# Mutations in a minibinder against the archaeal UPF0251 protein BTN85_0392

The target is the archaeal UPF0251 protein BTN85_0392.

Target sequence: MGKRKRKRGRPRCPRKVKDLPEADVFKPRGIPARELERTKLNIEELEAVRLTDIEDMTQNEAANEMGISRKSFWNDLKKARRKIAEALVQGKAIEIRGGNYSIEKDKKEENKEN

Starting binder sequence: SRREALLGRVAAGIAALQAGEVSRELIREVERDLEELKKEPRTPENEFVIAFAESILERLRAKS

Predicted structure:
């Protein structure tokens, strides 16, 4: 399926998301969260980093794993790295979007396990 | 740069915590890159990244 971006929108999580926890916030030690602005990092952006930096995939392999074009993958990766760098430079916390946005299944069998 | 390398590890740590899949290898990689950045000058930017990574590392260890 490659005509229109297979990833129709935000409901399609590239990887199966089982019981995602609530939205989470990551911040430096010793600074109260209420004193920090937040940068929101999308799960797709974070997944691009994981596939590249942990799984050591090429851009093509990672894009295929996520079910998106190589261009879209590179954009997601670049956004993730920029958002994290800006948070670290500007002193912001990083907030991960909660899994309830990504749990919707448009596939028929995989509910929300795993 | 060392800051960019640790930034990548922070991102990977966040991803692992979110997925609930923390490995000891990831912990060791964060520890290594954290130690490398600590050898560089203590700029405010480096100190913020170090503090951030230490927070992530603490959470990774609690999950392992």
């Amino acid at each position: 399926m490659g005509k229109r971006k297979r990833k129709r929108g935000r409901p399609r999580c590239p990887r199966k998301v089982k019981d995602l926890p609530e939205a989470d916030v990551f911040k430096p030690r010793g600074i109260p969260a209420r004193e920090l602005e937040r940068t929101k990092l999308n799960i797709e952006e974070l997944e691009a980093v994981r596939l590249t930096d942990i799984e050591d995939m090429t851009q093509n392999e990672a894009a295929n794993e996520m079910g998106i074009s190589r261009k879209s993958f590179w954009n997601d990766l670049k956004k993730a790295r920029r958002k994290i760098a800006e948070a670290l430079v500007q002193g912001k916390a990083i907030e991960i979007r909660g899994g309830n946005y990504s749990i919707e299944k448009d596939k028929k069998e995989e509910n929300k396990e795993n | 740069s060392r800051r960019e390398a640790l930034l990548g590890r922070v991102a990977a740590g966040i991803a692992a915590l979110q997925a609930g899949e923390v490995s000891r290898e990831l912990i060791r990689e964060v520890e290594r890159d954290l130690e490398e950045l600590k050898k560089e000058p203590r700029t405010p930017e480096n100190e913020f990244v170090i503090a951030f990574a230490e927070s992530i590392l603490e959470r990774l260890r609690a999950k392992s």

All structures and binding effects described here come from computation, not from measurement.

## Trial 1: F48R/F52D

Swapping in F48R/F52D gives a weaker predicted binder. Both phenylalanines lie on binder helix 3 and rest against target P28 and L88, with F52 also reaching target F26, K27 and I94. The variant cannot be placed reliably on the target, probably because charged side chains suit this largely nonpolar patch poorly.

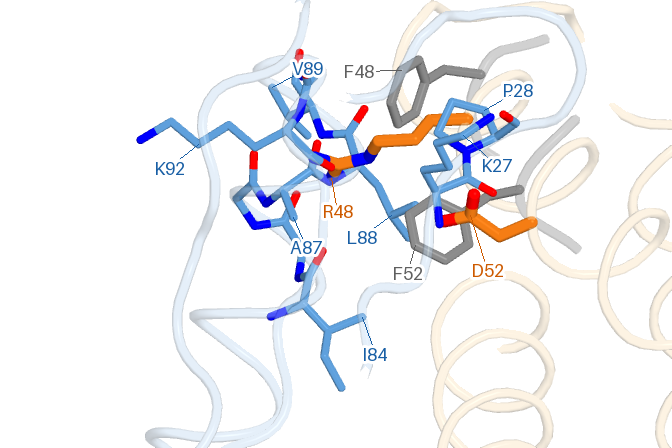
F48R/F52D laid onto the earlier pose near target P28 and L88, with old side chains gray, new ones orange and target residues blue. These views use one predicted model apiece and draw its polar contacts as dashes; a bond that most other predictions lack is treated as absent in the text.

## Trial 2: F52K/R59K

As a result of F52K/R59K, predicted affinity decreases. Binder R59, on helix 3, forms a salt bridge with target D24, hydrogen-bonds to the backbone of V25 and leans on F26. Lysine keeps that charge but lacks arginine's flat, branched tip, and at position 52 it replaces an aromatic ring. No dependable pose emerges, and either change could be responsible.

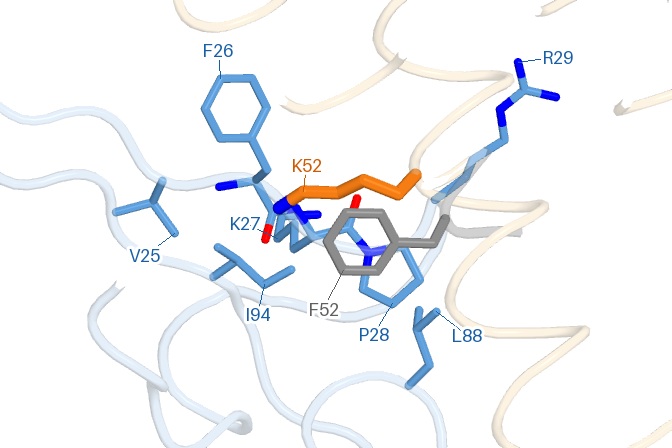
F52K laid onto the earlier pose near target F26, P28 and L88.

## Trial 3: F52Y/E54Q

Predicted affinity for the F52Y/E54Q variant goes down. Tyrosine brings a hydroxyl into the nonpolar surroundings of binder F52, while glutamine removes the helix 3 charge that pairs with target R29. Both are plausible costs, although the new contacts are uncertain.

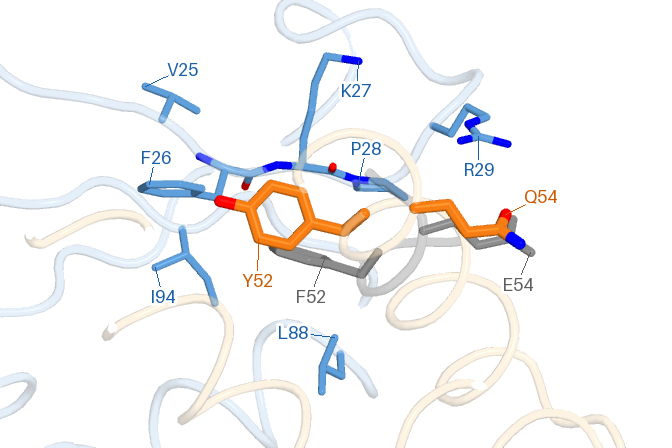
F52Y/E54Q laid onto the earlier pose near target F26, R29 and L88.

## Trial 4: L26A/E58P

With L26A/E58P swapped in, the binder is predicted to end up weaker. Binder E58 also pairs with target R29, and proline removes its charge and may distort helix 3. L26, on binder helix 2, has no stable target contact, so shortening it might instead affect the fold. The variant has no well-defined pose, and the starting sequence remains the working design.

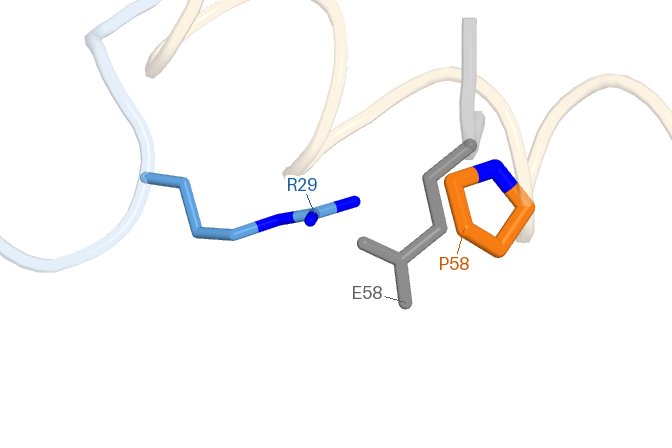
E58P laid onto the earlier pose beside target R29.

## Trial 5: R3L/E25R

As a result of R3L/E25R, computed affinity increases. Position 3, on binder helix 1, makes no lasting target contact with either side chain. On helix 2, E25 likewise makes none, whereas R25 grazes target I54 and D56. A positive charge near that aspartate may help, but the mutations are not tested separately. Both enter the working design.

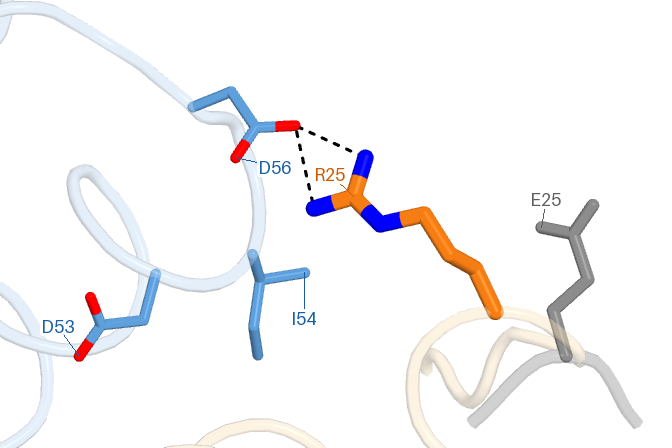
E25R near target D53, I54 and D56.

## Trial 6: I14T/R59K

Predicted affinity for I14T/R59K falls steeply. Binder I14, on helix 1, sits against target F26, L46 and I96, a hydrophobic group that the smaller, polar threonine probably fits poorly. R59K may also disturb the salt bridge to target D24. The variant yields no trustworthy pose, and the two effects cannot be separated.

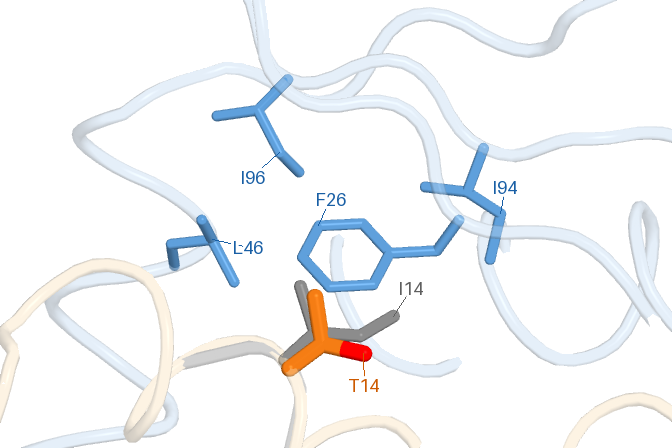
I14T laid onto the earlier pose among target F26, L46, I94 and I96.

## Trial 7: E29R/S64Q

Swapping in E29R/S64Q gives a stronger predicted binder, and both mutations are kept. Neither position 29 on binder helix 2 nor the terminal position 64 steadily touches the target, before or after. Contacts therefore do not explain the gain, though longer-range attraction to target D53 and D56 is possible.

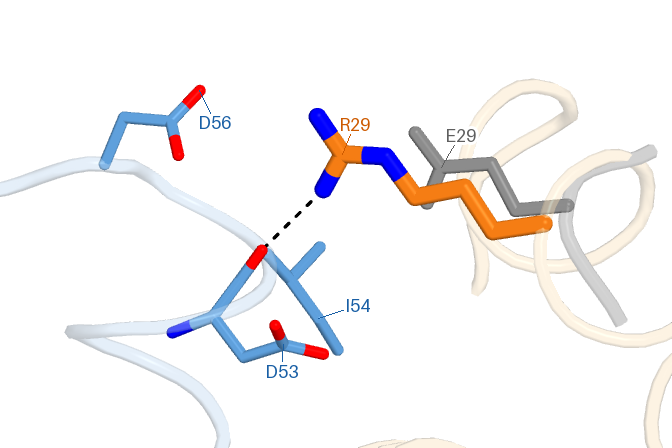
E29R with target D53, I54 and D56.

## Trial 8: R9F/E21K

After R9F/E21K, predicted affinity roughly holds. Binder position 9, on helix 1, stays out of steady contact. The binder's loop residue E21 forms a salt bridge with target R50 but lies near the like charge of target E55. Lysine gives up both attraction and repulsion, which may offset each other. Neither mutation is retained.

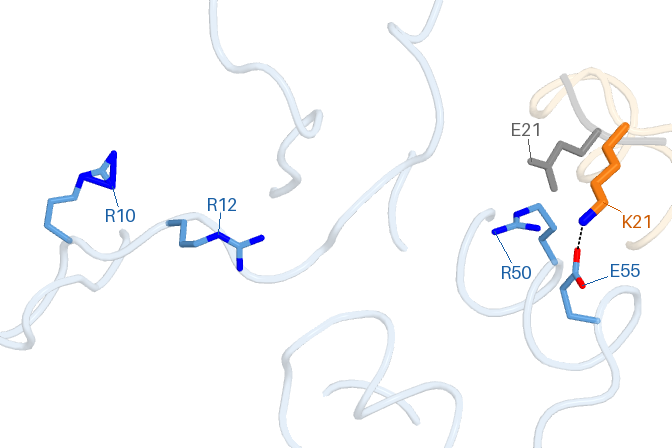
E21K with target R10, R12, R50 and E55.

## Trial 9: F48V

Predicted affinity for the F48V variant drops sharply. In the working design, binder F48 spans target P28, I31, L36, L88, G91 and K92, and with valine no reliable pose is found. Because valine is also hydrophobic, this single mutation suggests that the site needs the ring's size and shape as well.

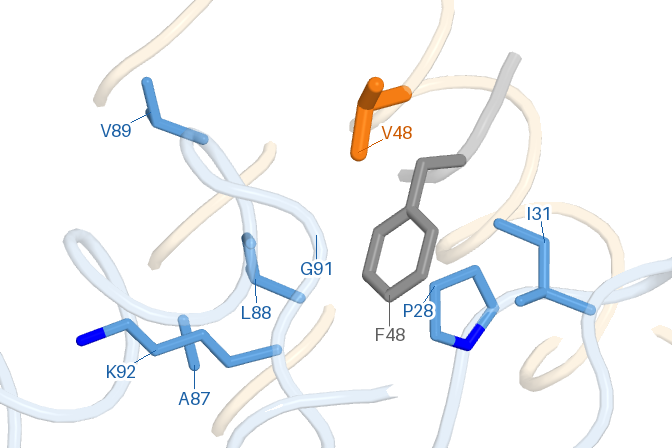
F48V near target P28, I31, L88 and K92.

## Trial 10: A12Q/E21S

With A12Q/E21S swapped in, the binder is predicted to be far stronger. On binder helix 1, A12 only brushes target V49 and I54, whereas the longer glutamine lies against target D53. Serine at position 21 lightly meets target I54 and E55, losing the bridge to R50 but also the repulsion from E55. Added packing and relieved repulsion may both contribute, and the pair joins the working design.

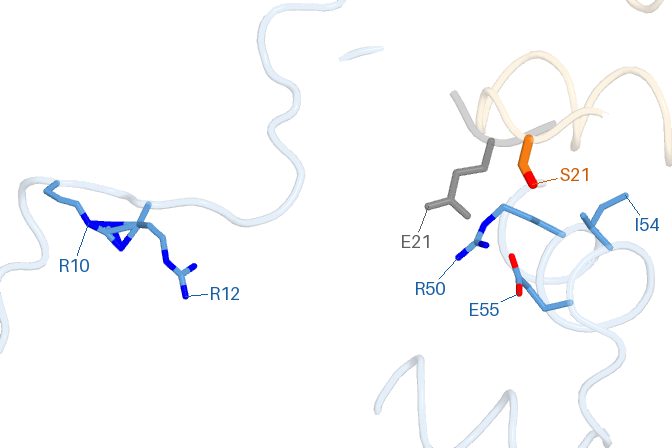
E21S near target R50, I54 and E55.

## Trial 11: F48I/S55Q

As a result of F48I/S55Q, modelled affinity decreases greatly. Isoleucine removes the ring at binder position 48. On the same helix, S55 hydrogen-bonds to the backbone of target K27 and touches P28, a close fit for which glutamine may be too long. How the variant would sit on the target is unresolved.

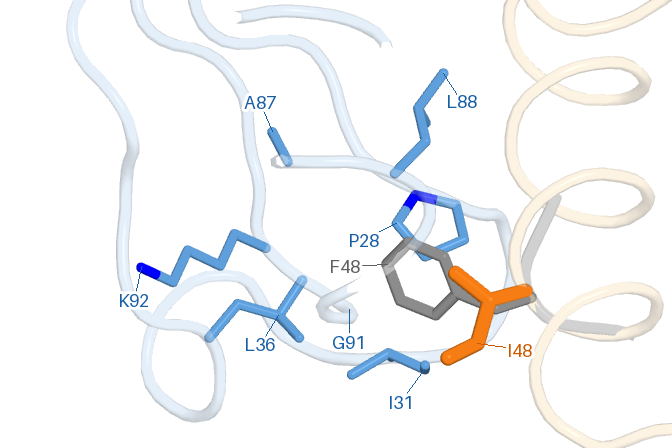
F48I laid onto the earlier pose near target P28, I31 and L88.

## Trial 12: S21E

Predicted affinity for the S21E variant goes down. The restored binder glutamate forms salt bridges with target K18 and R50, yet again approaches target E55. Since binder Q12 remains, this reversal isolates a benefit of serine, which stays. Repulsion and the cost of stripping water from a charge may outweigh the bridges. Lysine, which brings no gain alongside R9F, may have its own difficulty near target R50.

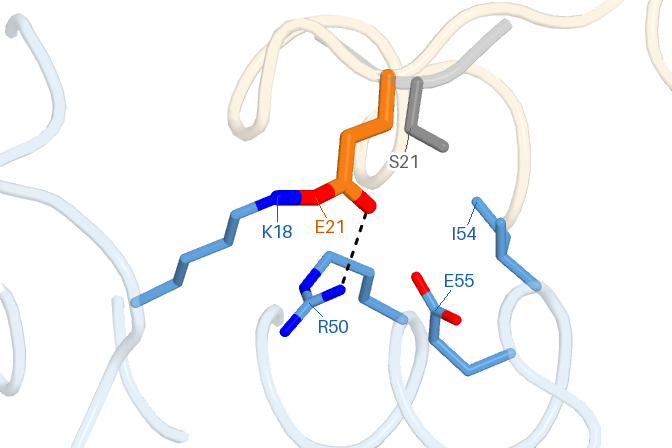
S21E near target K18, R50 and E55.

## Trial 13: F48K/F52Y

Swapping in F48K/F52Y leaves a much weaker predicted binder with no dependable pose. The two binder phenylalanines share target P28 and L88, and putting a charge and a hydroxyl there probably disrupts that hydrophobic packing.

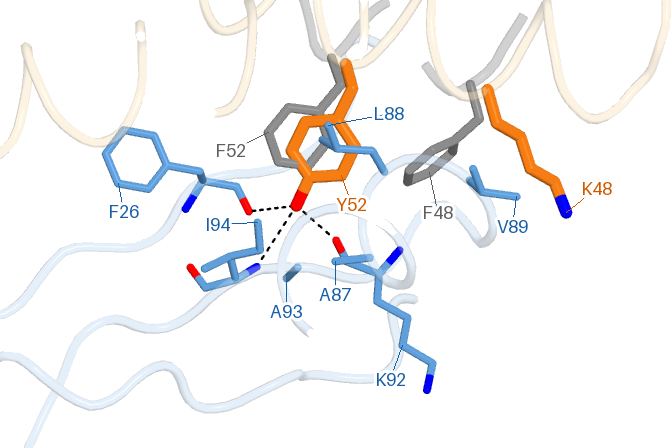
F48K/F52Y with target F26, L88, K92 and I94.

## Trial 14: A15T/A51E

As a result of A15T/A51E, computed affinity decreases steeply. On binder helix 1, A15 nestles against target L46, V49 and R50, and threonine loses the V49 contact. Binder Q12 also shifts from target D53 to I54. On helix 3, A51 only skims target P28 and R29, while glutamate rests on P28 and gains a salt bridge and a backbone hydrogen bond with R29. These gains do not explain the loss. The branched threonine may displace helix 1, but neither mutation is isolated.

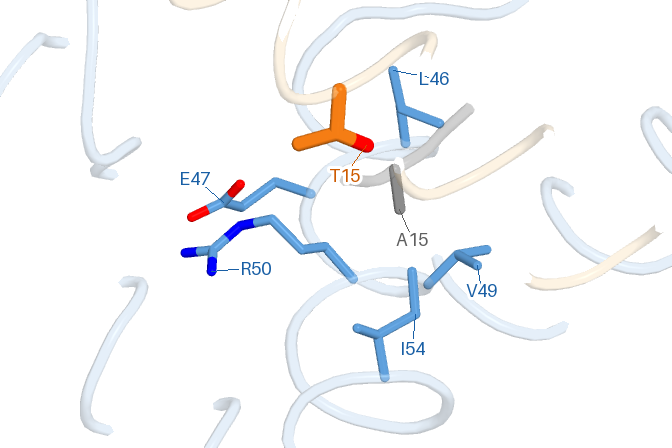
A15T near target L46, V49 and R50.

## Trial 15: A16Y

Predicted affinity for A16Y falls by a wide margin. Binder A16, on helix 1, makes only glancing contact with target I54, whereas tyrosine packs against it. The fuller contact does not account for the result; the bulky ring may strain the seating of the helix.

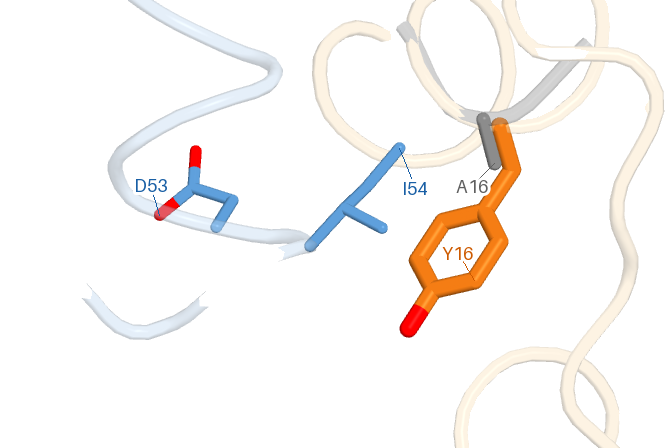
A16Y beside target D53 and I54.

## Trial 16: F48Y/R59K

With F48Y/R59K swapped in, the binder is expected to end up far weaker, and its pose is uncertain. Tyrosine adds a hydroxyl where binder F48 meets target I31, L88 and G91, while lysine may loosen the hold of position 59 on target D24 and F26. R59K never appears alone, so its share of the loss is unknown.

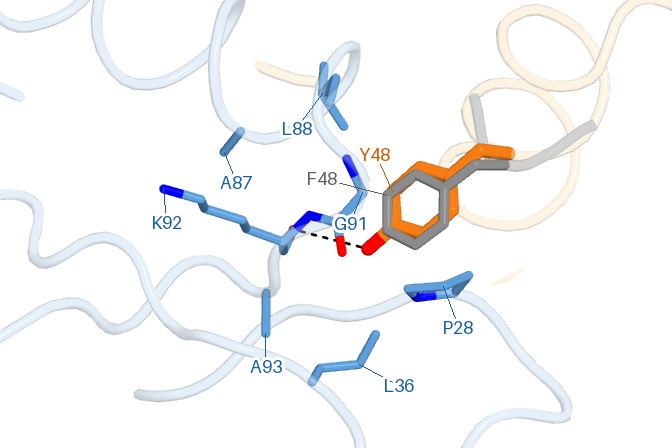
F48Y laid onto the earlier pose near target P28, L88 and G91.

## Trial 17: L37F

As a result of L37F, predicted affinity increases, and the mutation is kept. Neither side chain at this position on binder helix 2 makes steady target contact, so the interface offers no direct explanation. The larger ring might improve packing within the binder.

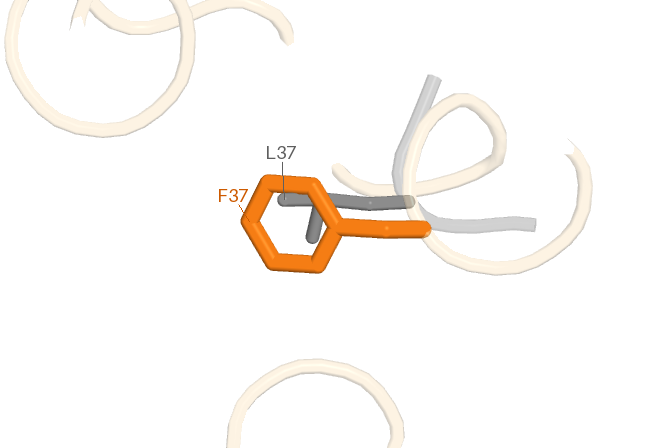
L37F, with no target residue close enough to be drawn.

## The resulting design and the target's preferences

The best design overall carries R3L/A12Q/E21S/E25R/E29R/L37F/S64Q and is predicted to bind far more strongly than the start, through a well-defined modelled interface.

Final binder sequence: SRLEALLGRVAQGIAALQAGSVSRRLIRRVERDLEEFKKEPRTPENEFVIAFAESILERLRAKQ

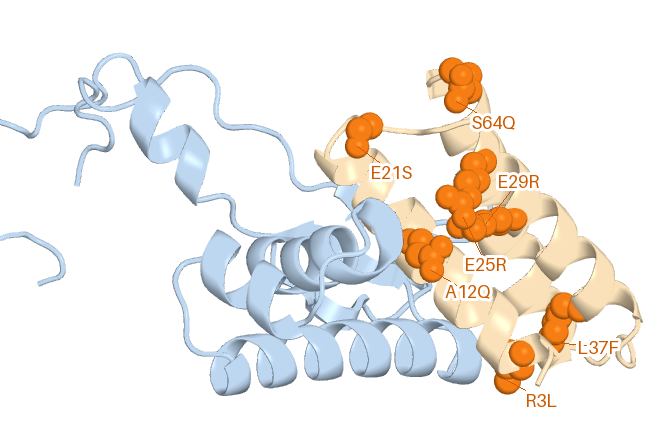
The whole final complex, with the target pale blue, the binder pale orange and side chains that differ from the start as orange spheres.

The predictions favor a hydrophobic center built from binder helices 1 and 3. Phenylalanines at binder positions 48 and 52 cover target P28 and L88, and every variant replacing either fares worse, although only F48 is changed alone. Binder I14, L17 and I56 surround target F26, while binder L7, V10 and V49 add to the cover of target L88. Around this center, the favored design retains binder S55 and R59 for hydrogen bonds to the target backbone, and E58 for pairing with target R29.

Near target R50 to D56, the predictions favor a neutral serine at binder position 21 and a small residue at 16. Paired mutations also support alanine at 15, glutamine at 12 and arginines at 25 and 29. Away from the interface, phenylalanine is preferred at 37. The predictions argue against smaller or more polar residues in the hydrophobic center, added bulk at binder positions 15 and 16, proline in helix 3, and assuming that an extra salt bridge must help.